# Designing a nanobody against an E. coli fimbrial chaperone

The target is a fimbrial biogenesis chaperone from Escherichia coli: MNFIKRLVLAISIMPIFAHSAIEGVTLGSTRVIYKSTDEMSVVKATNFSEKNYWLLRSWVSNYFDDQKNECFIVTPPLHRIEPNDEIQLQIKAIREEKIPDDRESLFRLNVLAIPPKTFLSTDGKEIKGHLQFAINSRIKLIYRPARIGEPYDITKKLYVHKFNDLVTIKNPTPFL

The starting nanobody, numbered sequentially like the target: EVQLVESGGGLVQAGGSLRLSCVASGILIFKDQIAWYRQPPGNERDWVATIIHAEAHMADSVKGRFTVSRDNAKNTLYLQMNSLEPEDTATYYCWDTYKVIWGQGTLVTVSS

Predicted starting complex, target first:
């Protein structure tokens, strides 16, 4: 990686904080690792809007089919987050006997930010297209059983098979 | 059509008890995550409790005083409220987290 690209990234980080906080809710994590020894995990959600509250609807779904998930709960499941405020969303595993204990399992945390019905505190323009849309933040939730130990680099252990322009990847390890 | 109907609200003295019911139709309550919310007069709705698979998760403000239970045969969720305080005065709602459906609410008034 060249030095110039890293320098430009560092410079842009400082001003981005001032600009990226205009009208949205941001999660403080890009994924959640939930160890079977945890009583809960937390994800911080921050409302960087100076004027508008958002309603946060939070739930866990199955990663691949997005169906409702019975193994996790997020509390509170609906929360009004005030301008410039934050909340620690609590994620707790339930029914852990239903989750395999010999490998990691993949779920999806959803945090849907819903704009207020009456968006009157804008700068005199009542209707902005993106202000009328709900924004769903979707991040990986990985359940890690204590039985499988600490994670390691799995890339050298993946089986990659190519046949007739089809690439198949097999992961024999317990880690995702 | 999914419906949730709350009942059991009323006037109660501080220190008293009350049991609220949430009767569901169109869903099976044991398959969904159902929450209790309350809206104090002039305020926003606050989370009270969530139940799934007979596990209840309570807000700190009501821990030790409120409990949640259900009757699967009646498709009904209960909120048992003990040691009521005037600050518990609110309209109480049940809410399905997946269907995004509210009940119409039941008013609880706690007099000092």
């Amino acid at each position: 990686m060249n030095f110039i690209k890293r320098l430009v990234l560092a410079i842009s980080i400082m001003p981005i904080f001032a600009h990226s906080a205009i009208e949205g809710v941001t999660l403080g994590s890009t994924r959640v690792i939930y160890k079977s020894t945890d009583e809960m995990s937390v994800v911080k959600a921050t409302n960087f809007s100076e004027k508008n509250y958002w309603l946060l609807r939070s739930w866990v779904s199955n990663y691949f089919d997005d169906q409702k998930n019975e193994c996790f709960i997020v509390t509170p499941p609906l929360h009004r987050i005030e301008p410039n405020d934050e909340i620690q969303l609590q994620i707790k595993a339930i029914r852990e006997e239903k989750i395999p204990d010999d490998r990691e399992s993949l779920f999806r945390l959803n945090v849907l930010a819903i704009p207020p019905k009456t968006f009157l505190s804008t700068d005199g323009k009542e209707i902005k297209g993106h202000l009328q849309f709900a924004i769903n933040s979707r991040i990986k939730l990985i359940y890690r059983p204590a039985r499988i130990g600490e994670p390691y680099d799995i890339t050298k252990k993946l089986y990659v098979h190519k046949f007739n322009d089809l690439v198949t990847i097999k992961n024999p390890t317990p880690f995702l | 059509e999914v419906q949730l109907v709350e009942s059991g609200g009323g006037l109660v003295q501080a220190g008293g008890s009350l049991r609220l019911s949430c009767v569901a139709s169109g869903i099976l309550i044991f398959k969904d995550q159902i929450a209790w919310y309350r809206q104090p007069p002039g305020n926003e709705r606050d989370w009270v409790a969530t139940i799934i698979h007979a596990e209840a998760h309570m807000a700190d403000s009501v821990k030790g005083r409120f409990t949640v239970s259900r009757d699967n045969a009646k498709n009904t969720l209960y909120l048992q409220m003990n040691s009521l305080e005037p600050e518990d005065t609110a309209t109480y709602y049940c809410w399905d987290t997946y269907k995004v459906i509210w009940g119409q609410g039941t008013l609880v008034t706690v007099s000092s």

All structures and binding outcomes here are computed predictions, with nothing measured.

## 1. What does Ala35Val do in the nanobody's CDR1?

Prediction: Affinity is much lower. The binder's Ala35 only grazes the target's Pro77, and with valine the model finds no reliable binding arrangement. There may be too little room for a branched side chain. The starting sequence remains the best design so far.

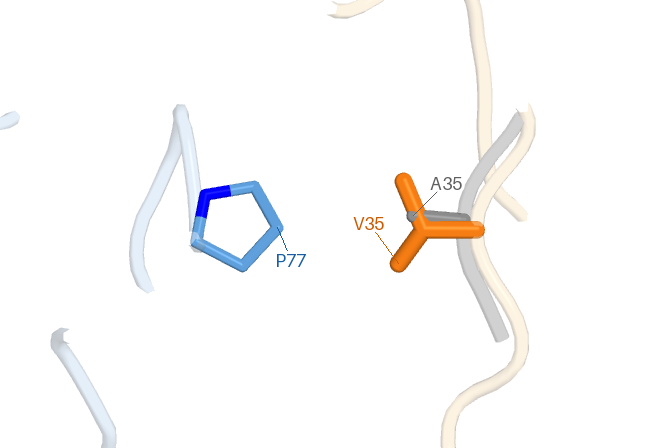
Ala35Val overlaid on the earlier pose near Pro77, with the old side chain gray, the new one orange and target residues blue. Each close-up shows one of several predicted models, with close polar atoms joined by dashes; only those that persist from model to model count as bonds in the text.

## 2. How do Thr97Gln and Tyr98Val fare in CDR3?

Prediction: The pair is very harmful and is dropped. The binder's Thr97 rests on the target's Pro77 and makes a backbone hydrogen bond to its Arg57, while Tyr98 lies against the target's Lys68. The mutant has no dependable pose. Lengthening one side chain or shrinking the other could be responsible.

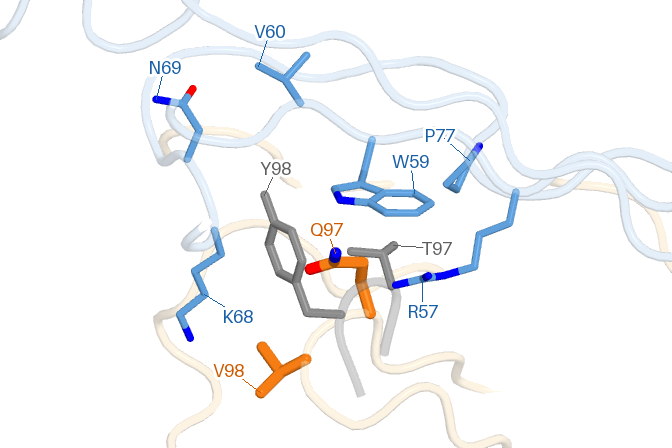
Thr97Gln and Tyr98Val overlaid on the earlier pose, near target Arg57, Lys68 and Pro77.

## 3. What about Gln33Tyr in CDR1?

Prediction: Affinity falls sharply, so glutamine stays. The binder's Gln33 sits at the fringe of the target's Asn69, Phe72 and Ile73. With tyrosine, the nanobody cannot be placed with confidence, perhaps because a rigid ring crowds a spot that accommodates a flexible amide.

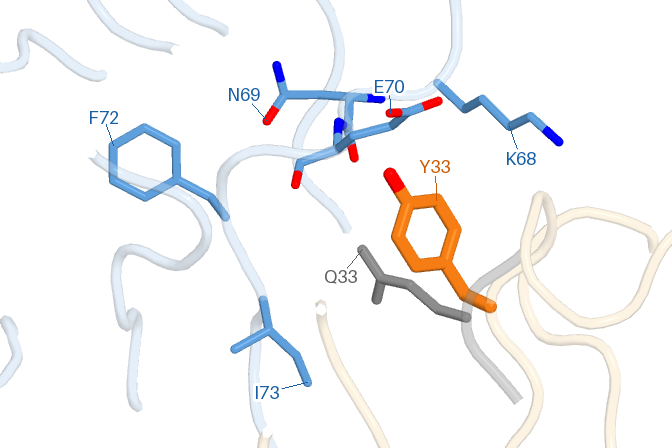
Gln33Tyr overlaid on the earlier pose, near target Asn69, Phe72 and Ile73.

## 4. What happens with Tyr98Glu and Val100Gln in CDR3?

Prediction: Affinity is higher, and both mutations enter the best design so far. Glu98 keeps tyrosine's contact with the target's Lys68 and adds a salt bridge to it. Gln100 lies against the target's Arg57, as valine did. Elsewhere in the binder, His53 gains contact with the target's Ile94, and Asp32 loses its salt bridge to Lys68.

Acidic and polar side chains plausibly suit this basic patch, but the lysine has only swapped partners, and neither mutation can be credited alone.

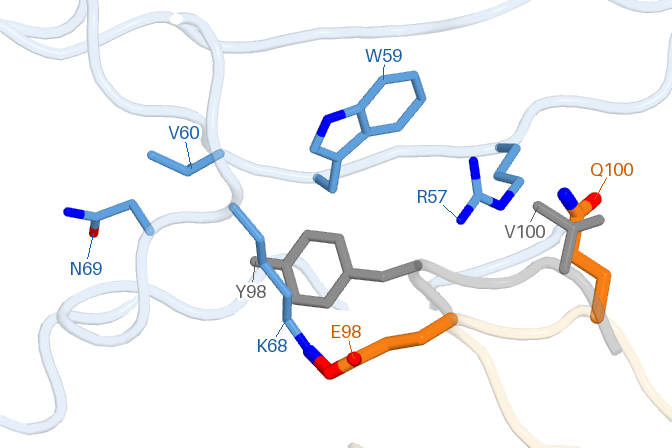
Tyr98Glu and Val100Gln, near target Arg57 and Lys68.

## 5. How does the design respond to Ile52Leu and Glu98Leu?

Prediction: This mutant is much worse, and neither change is kept. Ile52 in CDR2 makes a hydrophobic contact with the target's Ile94, and Glu98 pairs with its Lys68. The leucines alter the shape of the first and remove the charge of the second. Either might explain why no convincing complex emerges.

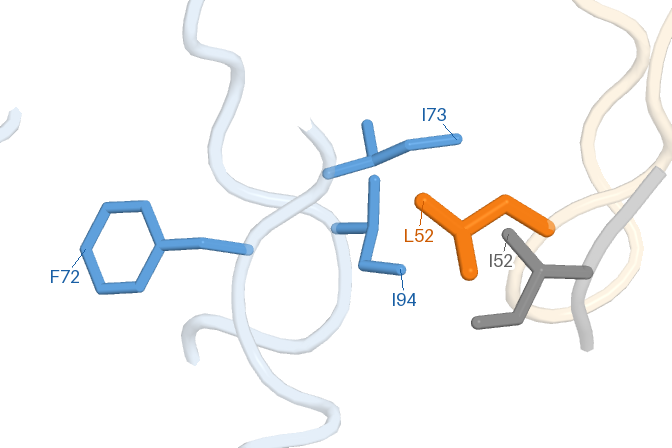
Ile52Leu overlaid on the earlier pose, near target Phe72, Ile73 and Ile94.

## 6. What is the effect of His53Asn with Glu98Gln?

Prediction: The combination is strongly harmful and is discarded. His53 in CDR2 touches the target's Glu70, Ile94 and Arg95, hydrogen bonding to Arg95 and the Glu70 backbone. Asparagine may be too short to do the same, while glutamine at 98 cannot form a salt bridge with the target's Lys68. The resulting pose is uncertain.

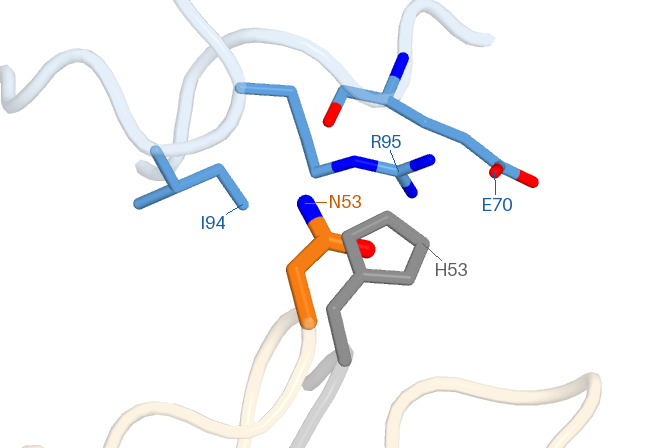
His53Asn overlaid on the earlier pose, near target Glu70, Ile94 and Arg95.

## 7. And His53Asn with His57Gly, both in CDR2?

Prediction: Affinity is far lower, so both histidines stay. Besides changing His53, this mutant removes the binder's His57 ring, which leans on the target's Ile73 and Lys92. No reliable pose remains. Both mutants carrying Asn53 fare poorly, which suggests that histidine matters there, though each has a second mutation.

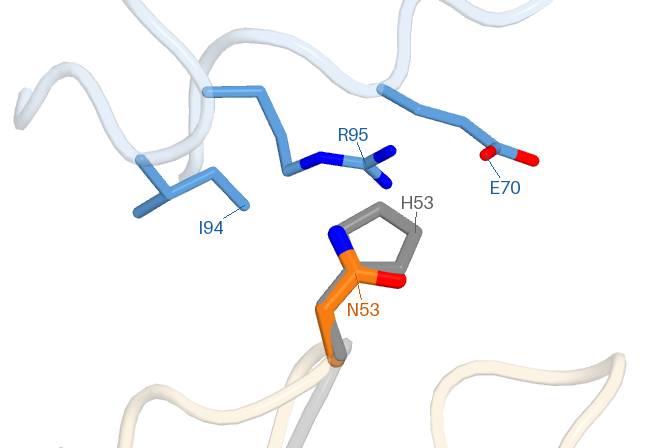
His53Asn, from the mutant with His57Gly, overlaid on the earlier pose near target Glu70, Ile94 and Arg95.

## 8. What does Glu55Ser do in CDR2?

Prediction: The mutation is helpful and joins the best design so far. Glutamate and serine both just brush the target's Ile94. The binder's Gln33 now settles against the target's Ile73, while His53 loses touch with Ile94. Removing a charge beside a hydrophobic residue may help, but the contacts offer no clear explanation.

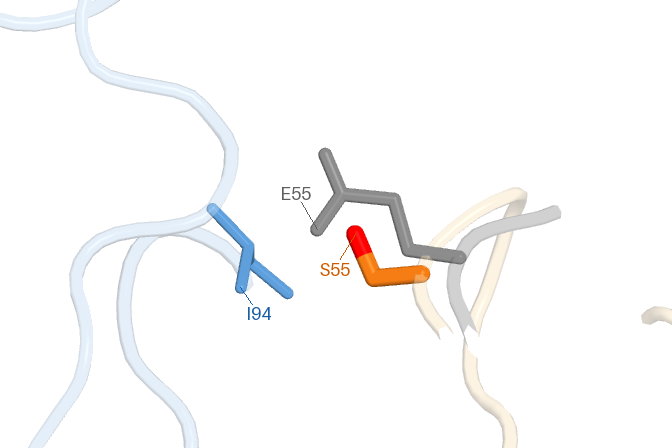
Glu55Ser, near target Ile94.

## 9. How do Gln33Asp and Trp95Met fare together?

Prediction: Affinity drops steeply, and the pair is left behind. The binder's Gln33 contacts the target's Ile73, and Trp95 in CDR3 covers its Pro77 and Leu78. The mutant cannot be positioned reliably. Aspartate brings charge toward a nonpolar surface, and methionine lacks tryptophan's broad, flat face, so either could be costly.

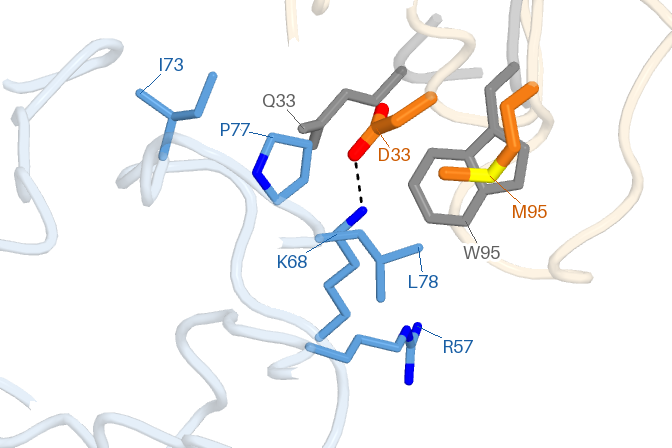
Gln33Asp and Trp95Met, near target Ile73, Pro77 and Leu78.

## 10. What comes of Thr50Gly and Thr97Glu?

Prediction: Together they are very harmful, and both threonines are retained. Thr50 in CDR2 rests on the target's Ile73, and Thr97 in CDR3 on its Pro77. Glycine removes one side chain, and glutamate puts a long, charged one by the proline. Either may spoil the fit, and the model gives no trustworthy pose.

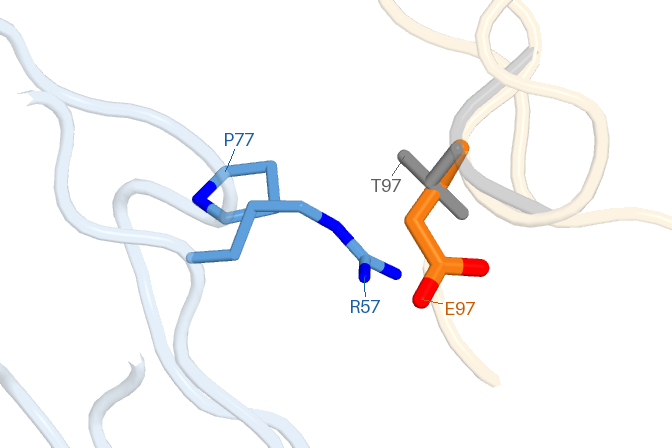
Thr97Glu overlaid on the earlier pose, near target Arg57 and Pro77.

## 11. What about Thr50Gln alone?

Prediction: Affinity is much lower, so Thr50 stays. With glutamine in place of the threonine that meets the target's Ile73, the binding arrangement becomes uncertain. This single mutation shows that the position is sensitive, probably favoring threonine's compact, branched shape and methyl group.

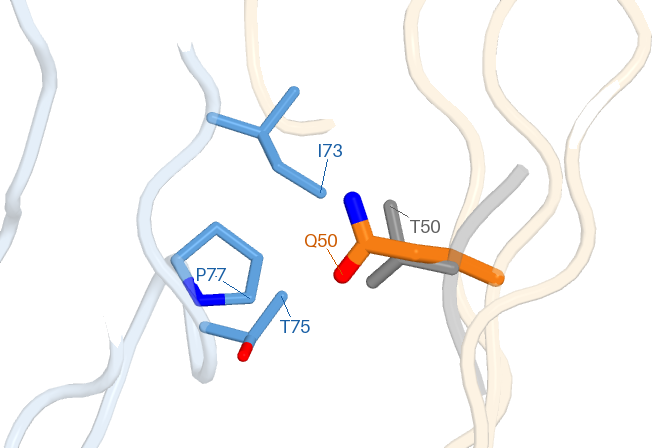
Thr50Gln, near target Ile73, Thr75 and Pro77.

## 12. What happens with Lys31Ser in CDR1?

Prediction: The mutation is strongly harmful and is not kept. The binder's Lys31 made a backbone hydrogen bond to the target's Lys68 in the starting design, but has no consistent target contact in the best design so far. Serine has none either, so the contacts do not explain the loss.

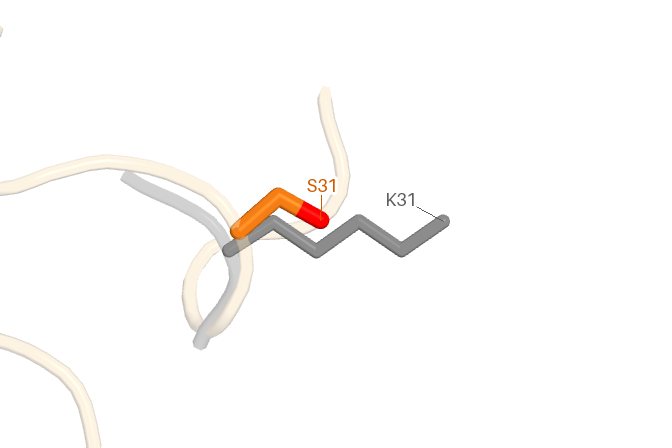
Lys31Ser, with no target residue close enough to be drawn.

## 13. How does Gln33Tyr behave alongside Ala35Ser?

Prediction: Affinity is far lower, and both changes are dropped. The binder's Gln33 lies against the target's Ile73 and Ala35 skims its Pro77, whereas the mutant has no credible pose. Tyr33 was already predicted to be very harmful alone, so this says little about serine.

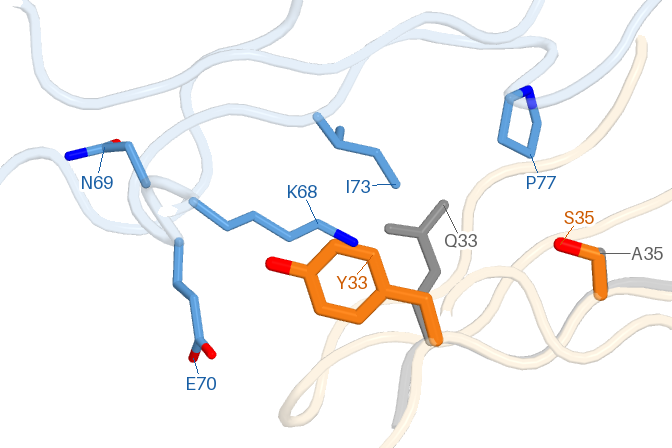
Gln33Tyr and Ala35Ser, near target Ile73 and Pro77.

## 14. What do Thr50Tyr and Glu98Asp do?

Prediction: This pair is very harmful and is set aside. Tyrosine adds bulk where Thr50 meets the target's Ile73. Aspartate keeps the charge that Glu98 offers the target's Lys68, but has less reach. No dependable complex results, which fits a preference for threonine at 50 without ruling out a cost from aspartate.

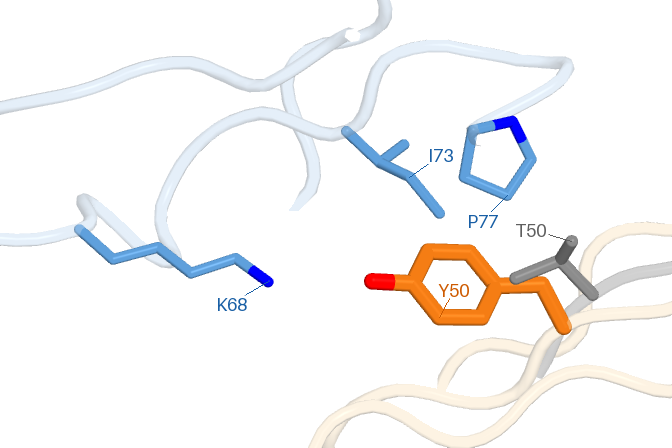
Thr50Tyr, near target Lys68, Ile73 and Pro77.

## 15. What is the effect of Glu98Trp in CDR3?

Prediction: Affinity is higher, and tryptophan is kept. Trp98 gives up the salt bridge but stays against the target's Lys68 and also reaches its Glu70. The binder's His53 gains a hydrogen bond to Glu70, and Trp102 regains contact with the target's Leu78. A broad ring covering these long side chains seems to be worth more than a charge at 98.

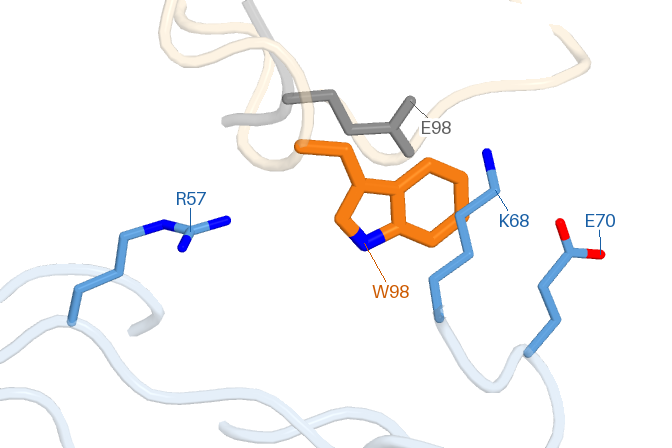
Glu98Trp, near target Arg57, Lys68 and Glu70.

## What this target wants from a binder

The best design overall carries Glu55Ser, Tyr98Trp (by way of glutamate) and Val100Gln. Its predicted affinity is much higher than the start's, and its interface is modelled with confidence.

Its sequence: EVQLVESGGGLVQAGGSLRLSCVASGILIFKDQIAWYRQPPGNERDWVATIIHASAHMADSVKGRFTVSRDNAKNTLYLQMNSLEPEDTATYYCWDTWKQIWGQGTLVTVSS

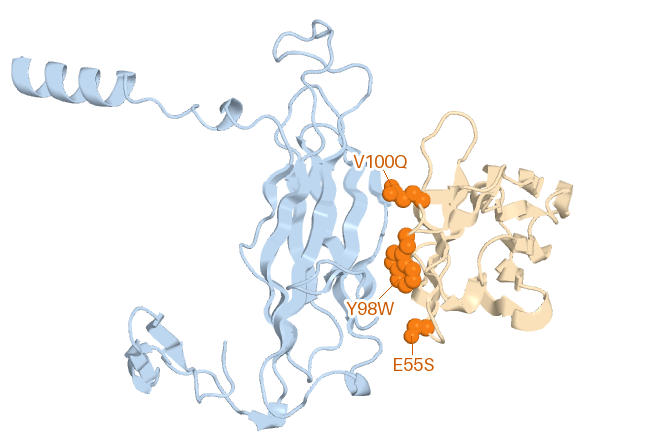
The final complex, with the target pale blue, the binder pale orange and side chains that differ from the start as orange spheres.

The predictions favor aromatic cover for the target's strip from Thr75 to Leu78. The binder supplies it through Trp95 and the framework residues Tyr37, Trp47 and Trp102, with Tyr37 also hydrogen bonding to the Leu78 backbone. The framework residues were never varied, so their role is inferred from contacts.

The target's Ile73 is met by the binder's Gln33, Thr50 and His57, and its Ile94 by Ile52. The predictions favor keeping these shapes, along with a small Ala35 and a compact Thr97 beside the target's Pro77.

At the charged positions, the binder's Asp32 and Glu44 form salt bridges with the target's Lys68 and Arg80, respectively. His53 hydrogen bonds to the target's Glu70 and Arg95, while Gln100 and the Thr97 backbone meet its Arg57. In the binder, tryptophan is favored over glutamate at 98, and serine over glutamate at 55.

The clearest things to avoid, each predicted to be very harmful alone, are larger side chains at the tested binder positions near the target's Ile73 and Pro77 (Tyr33, Val35 and Gln50) and, for reasons the contacts leave unclear, serine at 31.